Side-chain changes in a minibinder against a leucine-rich repeat protein

An exposed strand edge asks a binder to satisfy backbone hydrogen bonds while also accommodating the side chains around it. On this target, a leucine-rich repeat family protein from Onchocercidae, the strand and its neighboring loops mix hydrophobic groups, which favor burial, with arginines and amides, which are costly to take out of water.

Target sequence: MNNIARNAFSQISNRHGLRIQLINNSFTRIRQGLFRQLNHLREFTLQGQNLKIEVNAFASFTQIDFFNLLGVISFGLRSFENVSRIHRLEISHSQFSIPAGVFTALSHVREIHIISNKIDTINTEAFTGLYTIGSLIMSDNKIGNISGYAFATIVNIGEIIIERNIIRNLETEALISEAWQTRFQDNILYCSCAINWLKHINY

Starting 81-residue minibinder: DDDYTLVLEAVKEDGGDPILDVWLYDADDDDDDDDYRHYEIPVSDDVDLRFEMLPDGTLKVSSDDFSLYINFDANEIEVEV

Here is the predicted structure of the unmutated complex.
């Protein structure tokens, strides 16, 4: 007769230390609602070849120590909505663009790593809605364009590190941010028109 | 120390039907006689997996054709077709 009491106790069982790896799966579309009640994960790894991450696809996650995405070709708006408390979000071996709104309402991420990707465009205000980030690290990517003010709307960001990338075009004021420290080093630039304003970046 | 790793990998060998490989083991345990489980589940090319943590701590992984019930404490996977 006491259904409320049973339900209350049945909600206590999410585990420390659970790792889930989805590897070489034939998934091409990650939609909202595929993941339910996954509240605490040590790791979530999703590796595909042509993954389309749809609107709110990961909205039911609440805490993930290591969140790894490989083989992505597109991100929907608010893909990470209300996900919080991530040690490291890593996006790698993917080919995509970053429009504004993908990271809206993602918060309290110690490190975001964007590593070894082909990125067509990082749009103006691409990281809008992202809140409280320790480090944003972009390394070893091939980047077509970084738009002006691409990093300007991140609230409470510690550092931005952009290193060892090949960048075709870097627009005026592309690296303006509220970060405590920005490092832009060891990149290869095809267009030299941005070099003068780079001299004013805070080290 | 009670880390568990669930690995799901879609495998298709030349000329064969697609198989979903399922591995469950303790992520921090490298003893060769460890408690691990391995299952191979025939799947369609378009398998669409859904994941739900049930109130008793069992992880349900399902598609239209099957359900896996993974009990981490017992190191068991039950398959329902």
């Amino acid at each position: 007769m006491n259904n409320i009491a049973r339900n209350a106790f049945s909600q206590i069982s999410n585990r420390h230390g659970l790792r889930i790896q989805l590897i070489n799966n034939s998934f091409t579309r990650i939609r909202q609602g595929l993941f339910r009640q996954l509240n605490h994960l040590r790791e979530f790894t999703l590796q595909g070849q042509n993954l389309k991450i749809e609107v709110n696809a990961f909205a039911s996650f609440t805490q993930i120590d290591f969140f790894n995405l490989l083989g992505v070709i597109s991100f929907g708006l608010r893909s990470f909505e209300n996900v919080s408390r991530i040690h490291r979000l890593e996006i790698s071996h993917s080919q995509f663009s970053i429009p504004a709104g993908v990271f809206t309402a993602l918060s309290h991420v110690r490190e975001i790593h964007i590593i070894s990707n082909k990125i067509d465009t990082i749009n103006t205000e691409a990281f809008t809605g992202l809140y409280t980030i320790g480090s944003l690290i972009m390394s070893d990517n091939k980047i077509g364009n970084i738009s002006g003010y691409a990093f300007a709307t991140i609230v409470n960001i510690g550092e931005i590190i952009i290193e060892r990338n090949i960048i075709r075009n870097l627009e005026t004021e592309a690296l303006i941010s509220e970060a405590w420290q920005t490092r832009f080093q060891d990149n290869i630039l095809y267009c030299s028109c941005a070099i003068n304003w780079l001299k004013h970046i805070n080290y | 120390d009670d880390d568990y790793t669930l690995v799901l990998e879609a495998v298709k060998e030349d000329g064969g039907d697609p198989i979903l490989d399922v591995w469950l083991y303790d992520a921090d345990d490298d003893d060769d006689d460890d408690d691990y489980r391995h299952y191979e589940i025939p799947v369609s090319d378009d398998v669409d997996l859904r994941f739900e943590m049930l109130p008793d701590g069992t992880l349900k992984v399902s598609s239209d054709d099957f359900s896996l019930y993974i009990n981490f404490d017992a190191n068991e996977i039950e398959v329902e077709v």

All structures and binding outcomes here came from computation, and none was measured. Initially, binder Y4, L6 and L8 paired through their backbones with target G17 to I23, while binder F51 and M53 paired with target L34 and R36. Each mutant was made from, and compared with, the best design up to that point, called the working design.

K60E reversed a charge on the binder's fifth strand, where the lysine had no persistent contact with the target. Predicted binding was essentially unchanged. The glutamate found no partner either, consistent with a position outside the interface, and was not kept.

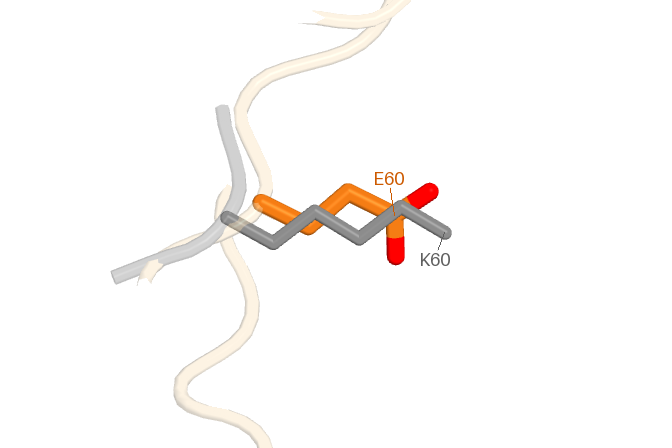
K60E is shown with the old side chain gray and the new one orange; target residues, blue in close-ups, are too distant to appear. Throughout, dashed lines are the polar contacts of just the one model drawn; the discussion ignores those that don't recur across predictions.

E52I/M53F altered the fourth strand, where E52 formed a salt bridge with target R36 and M53 lay against target Q37 and L38. The pair was predicted to diminish binding greatly. No reliable bound arrangement emerged, so the lost charge and the added bulk were both only possible causes.

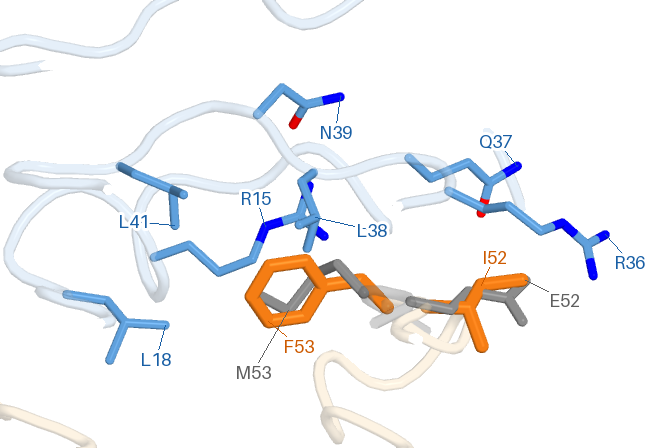
E52I/M53F is shown with target R15, L18, R36, Q37 and L38.

M53F alone replaced the same methionine, whose backbone also bonded to target R36. Predicted binding diminished, though less severely. The ring retained the methionine's contacts and reached target R15 and L18, but binder D3 lost its salt bridge to target R42, and binder Y4 its backbone bond to target G17. The rigid ring may have disturbed the neighboring strand pairing, and the milder loss suggested that E52I had added to the earlier damage.

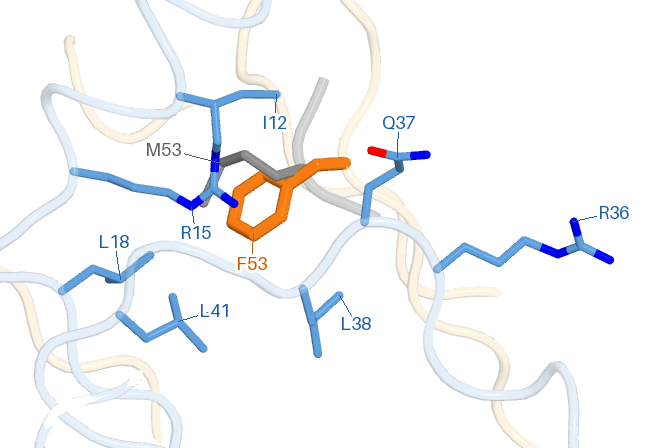
M53F is shown among target R15, L18, R36, Q37 and L38.

Y4F removed the hydroxyl from a first-strand residue paired with target G17 and R19. It left predicted binding about level, and tyrosine stayed. The phenylalanine preserved the pairing and rested against target H16, so the hydroxyl appeared dispensable.

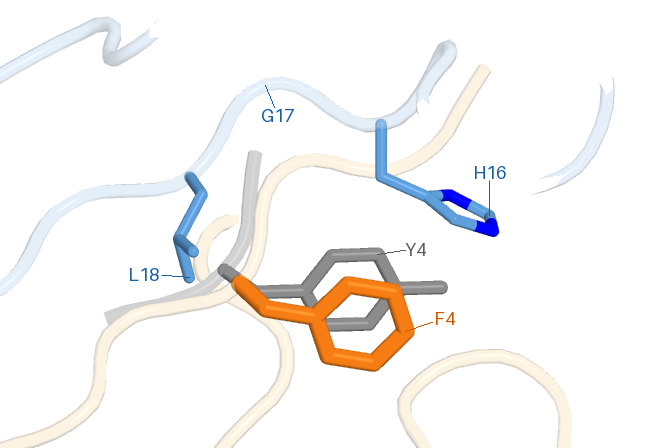
Y4F is shown beside target H16, G17 and L18.

D28A neutralized a loop aspartate that had no stable target contact. The mutation was predicted to boost binding and entered the working design. The alanine also stayed clear of the target, but binder D2 gained a backbone hydrogen bond to target H16 and binder D3 settled against target R19 and R42, while binder E52 lost its salt bridge. The effect was presumably indirect, perhaps through reduced repulsion in a very acidic loop.

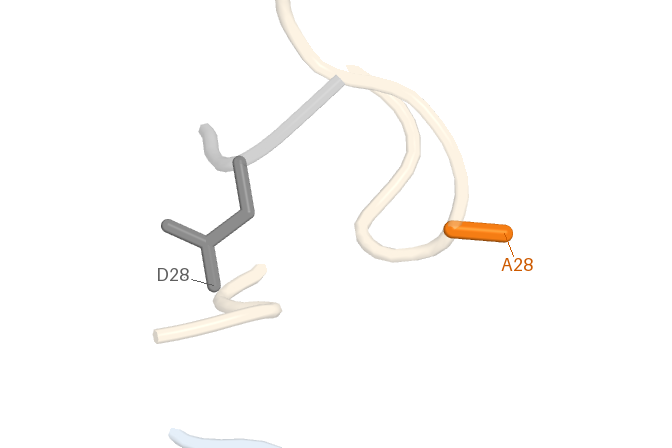
D28A is shown with the earlier binder superposed on the new pose and no target residue near enough to draw.

D48E/D73Q changed two loops. Binder D48 formed a salt bridge with target R31, whereas binder D73, initially paired with target R15, no longer had a regular partner. Together the mutations boosted predicted binding, and both were carried forward. E48 kept the bridge and, plausibly through its extra methylene, also lay against target R31 and L34. Q73 made no lasting contact, and this mutant could not apportion the gain.

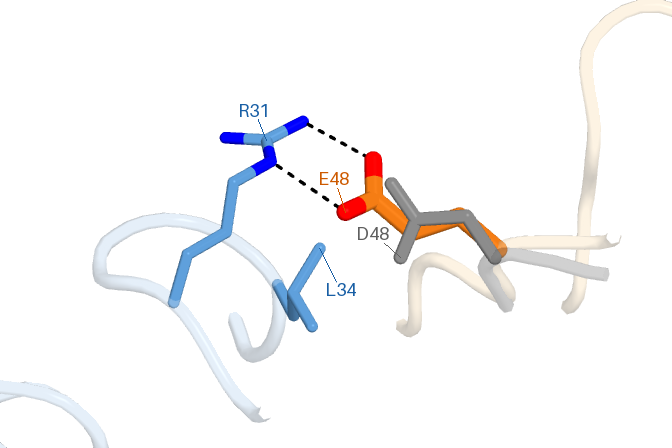
D48E is shown with target R31 and L34.

L49I moved the branch point of a loop leucine that touched target F27. Binding was predicted to diminish, and leucine was retained. Isoleucine touched the same ring, so the contacts did not explain the loss.

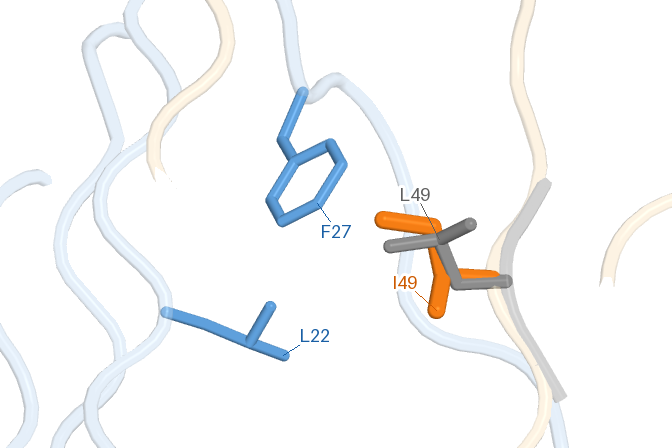
L49I is shown near target L22 and F27.

L6V/E52K changed L6, backbone-paired with target R19 and Q21, and E52, which leaned on target R36. This combination diminished predicted binding. Valine maintained the pairing and contacted target I20, while lysine lay against target R36 and Q37. Repulsion between lysine and arginine was a likely cost, although the valine's share was unknown.

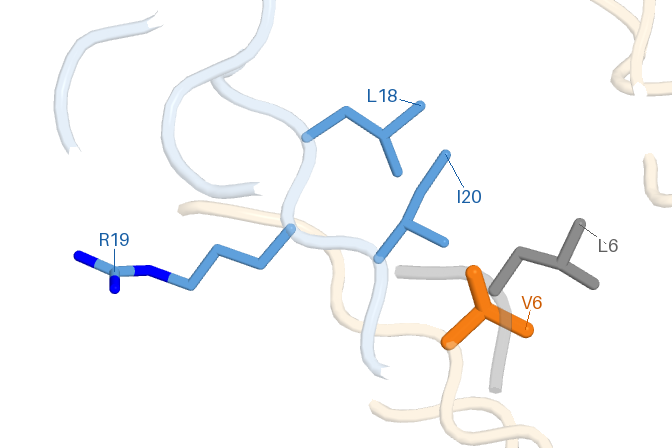
L6V is shown with target L18, R19 and I20.

Q73D restored the original aspartate where glutamine had no persistent target contact. The reversion was predicted to diminish binding, indicating that Q73 mattered in its own right. The aspartate only grazed target H16, and contacts of binder D3 with target R42 and binder A27 with target H16 disappeared. A neutral residue may have better suited this part of an already acidic binder.

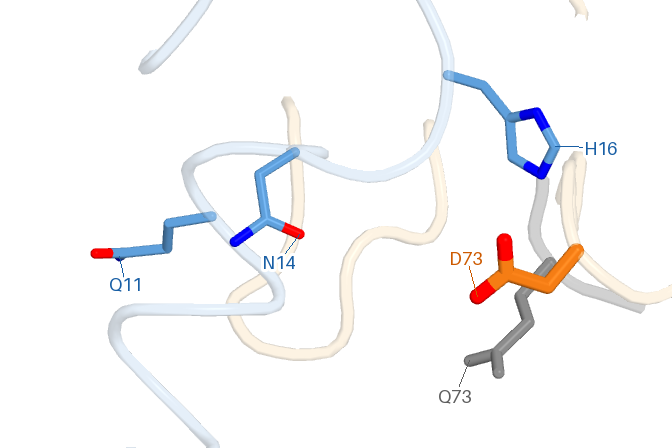
Q73D is shown near target Q11, N14 and H16.

L8R/L59I replaced two strand leucines. L8 paired with target Q21 and I23 and set its side chain against target L22, while L59 lightly brushed target I20 and L38. Predicted binding diminished sharply. The complex could not be modelled with confidence; a charge forced into a hydrophobic contact was a plausible cause, but neither mutation was tested alone.

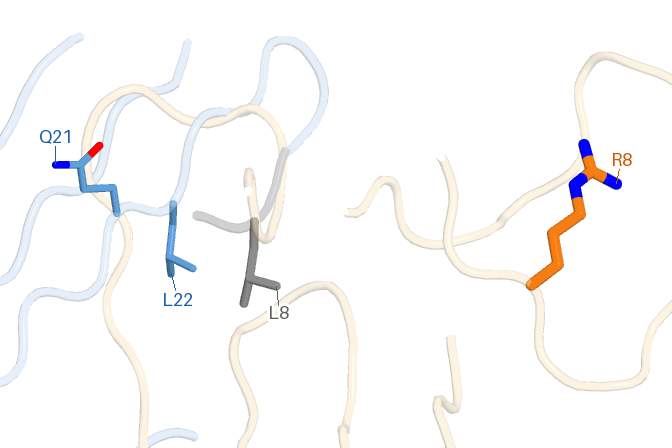
L8R is shown with target Q21 and L22, with the mutant superposed on the earlier design's pose.

D3E/L6A lengthened D3, which hydrogen-bonded to target G17 and nestled against target R19 and R42 with salt bridges to both, and shortened the strand-paired L6. The mutant was predicted to diminish binding greatly. Both salt bridges and the backbone pairing at position 6 survived, but glutamate lost the aspartate's close fit and its hydrogen bond. Charge and pairing alone thus seemed insufficient, with either the longer acid or the missing leucine bulk potentially responsible.

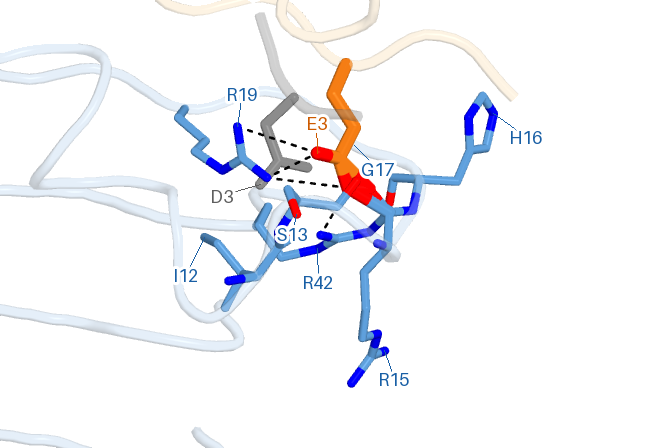
D3E is shown with target H16, G17, R19 and R42, with the earlier binder superposed on the new pose.

D2K/Q73D reversed the charge of D2, which had a backbone hydrogen bond to target H16, and again replaced the unpartnered Q73. Diminished binding was predicted. Lysine scarcely reached target H16, whereas D73 now hydrogen-bonded to it and touched target F9. These additions apparently failed to offset the losses, which included the close packing of binder D3 against target R19.

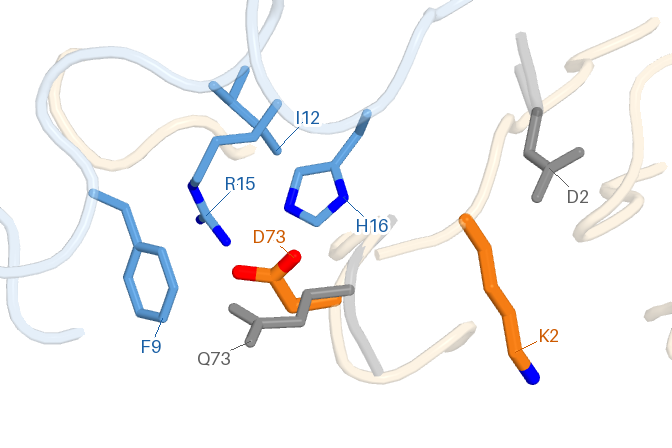
D2K/Q73D is shown with target F9, I12, R15 and H16, with the earlier binder superposed on the new pose.

L8S/E48D shortened the binder residues lying against target L22 and against target R31 and L34, respectively. Predicted binding was greatly diminished. Serine kept the strand pairing and added a backbone hydrogen bond to target N25, and aspartate kept the salt bridge, but the packing at both positions vanished. This suggested a need for nonpolar contact, without separating the two mutations.

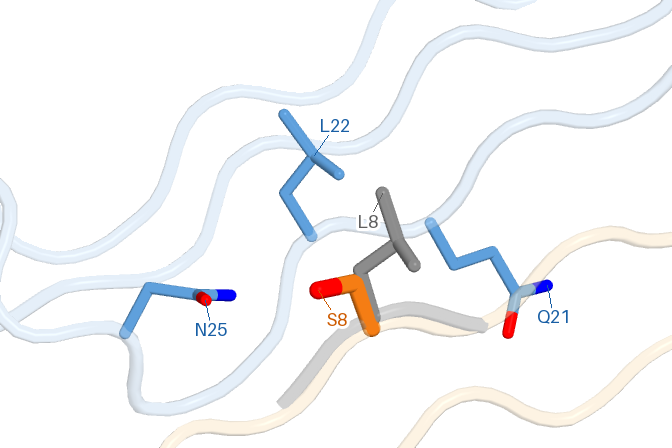
L8S is shown beside target Q21, L22 and N25.

D2K by itself changed the loop residue bonded to target H16. It was predicted to diminish binding. Lysine merely skimmed target G17, and neighboring binder D3 lost its hydrogen bond to that glycine and its packing against target R19 and R42. A positive charge near these arginines may have unsettled the binder's N-terminus.

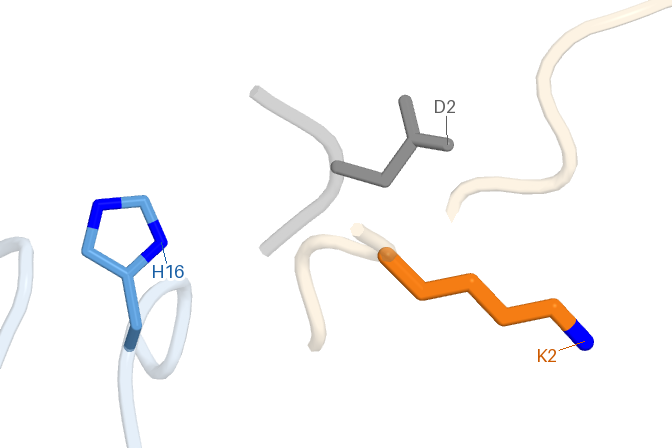
D2K is shown with target H16.

Y4L/L49I replaced the tyrosine, which by then rested on target H16, and the leucine beside target F27. The result was diminished predicted binding. Backbone pairing and the F27 contact persisted, but position 4 lost touch with target H16 and the binder shifted. Because L49I had been unfavorable alone, the loss could not be assigned to removal of the ring.

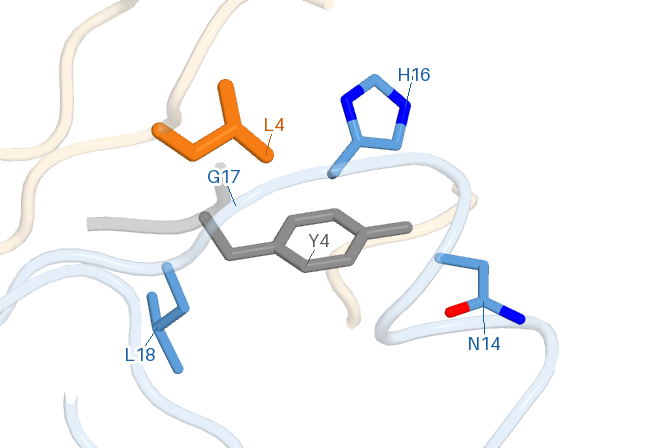
Y4L is shown with target N14, H16, G17 and L18.

A10T/F72W enlarged a first-strand alanine touching target F27 and a loop phenylalanine touching target L18. The pair was predicted to boost binding and joined the working design. Threonine lay against target N24 and hydrogen-bonded to it. Tryptophan retained the L18 contact, covered target H16 and bonded to its backbone, as binder Q73 now did too. Both new side chains combined packing with hydrogen bonding, a likely benefit, though neither could be credited separately.

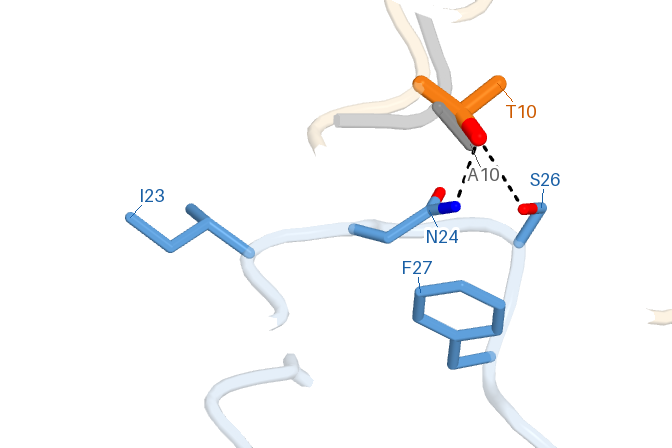
A10T is shown with target I23, N24, S26 and F27.

D2R/R50P changed the aspartate bonded to target H16 and a fourth-strand arginine in marginal contact with target L34. Predicted binding diminished. Proline sat against target L34, but the new arginine only grazed target G17, binder D3 lost its packing against target R19, and binder T10 switched from target N24 to N25. The resemblance to D2K suggested a charge penalty, although proline could also have strained the strand.

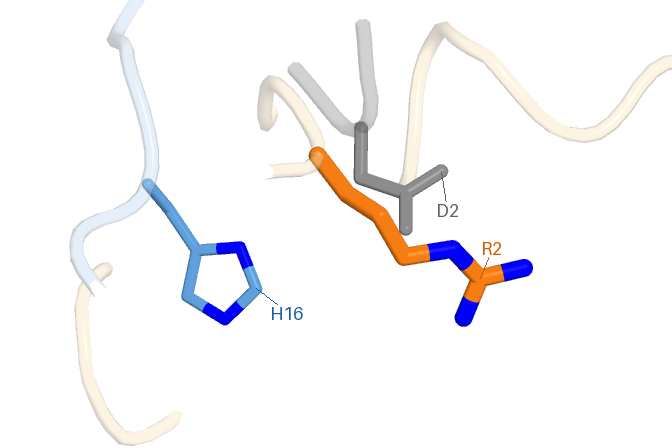
D2R is shown with target H16.

D35N neutralized a binder loop residue with no sustained target contact. Binding was predicted to stay about the same, and the mutation was not adopted. Asparagine likewise had no partner, and a new contact between binder Q73 and target N14 brought no evident benefit.

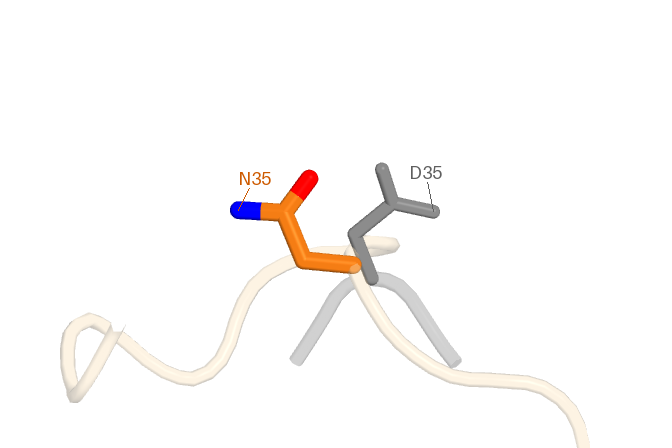
D35N is shown with no target residue near enough to draw.

The best design overall carried A10T/D28A/D48E/F72W/D73Q, which together were predicted to boost binding greatly over the start.

Final sequence: DDDYTLVLETVKEDGGDPILDVWLYDAADDDDDDDYRHYEIPVSDDVELRFEMLPDGTLKVSSDDFSLYINWQANEIEVEV

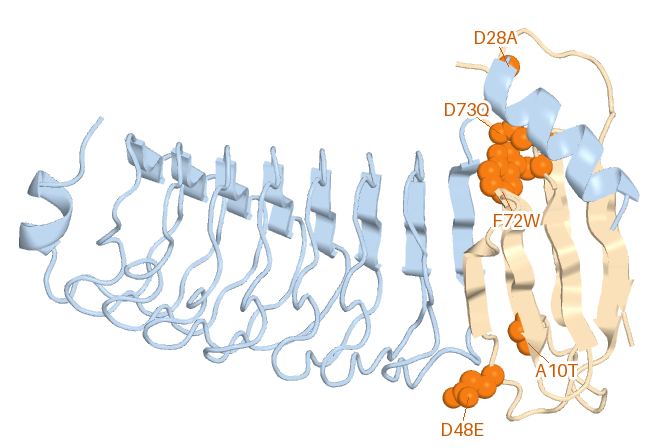
The final complex is shown with the target pale blue, the binder pale orange and the side chains that differ from the start as orange spheres.

Overall, the predictions favored a binder that paired its backbone with the target through positions 4, 6, 8, 51 and 53 and supported that pairing with hydrophobic side chains. These included L8 and F51 against target L22, leucine rather than isoleucine at 49 against target F27, and methionine rather than phenylalanine at 53. Either tyrosine or phenylalanine served at 4. Acids faced the target's arginines, with binder D3 at target R19 and R42, E48 at target R31 and E52 at target R36. At the margins, the predictions favored aspartate at 2, glutamine at 73, and T10 together with W72, as well as alanine at 28 away from the interface. They disfavored positive charge at 2 and, on the evidence of double mutants only, loss of the acid at 52, a longer acid at 3, smaller residues at 6, and polar or charged residues at 8.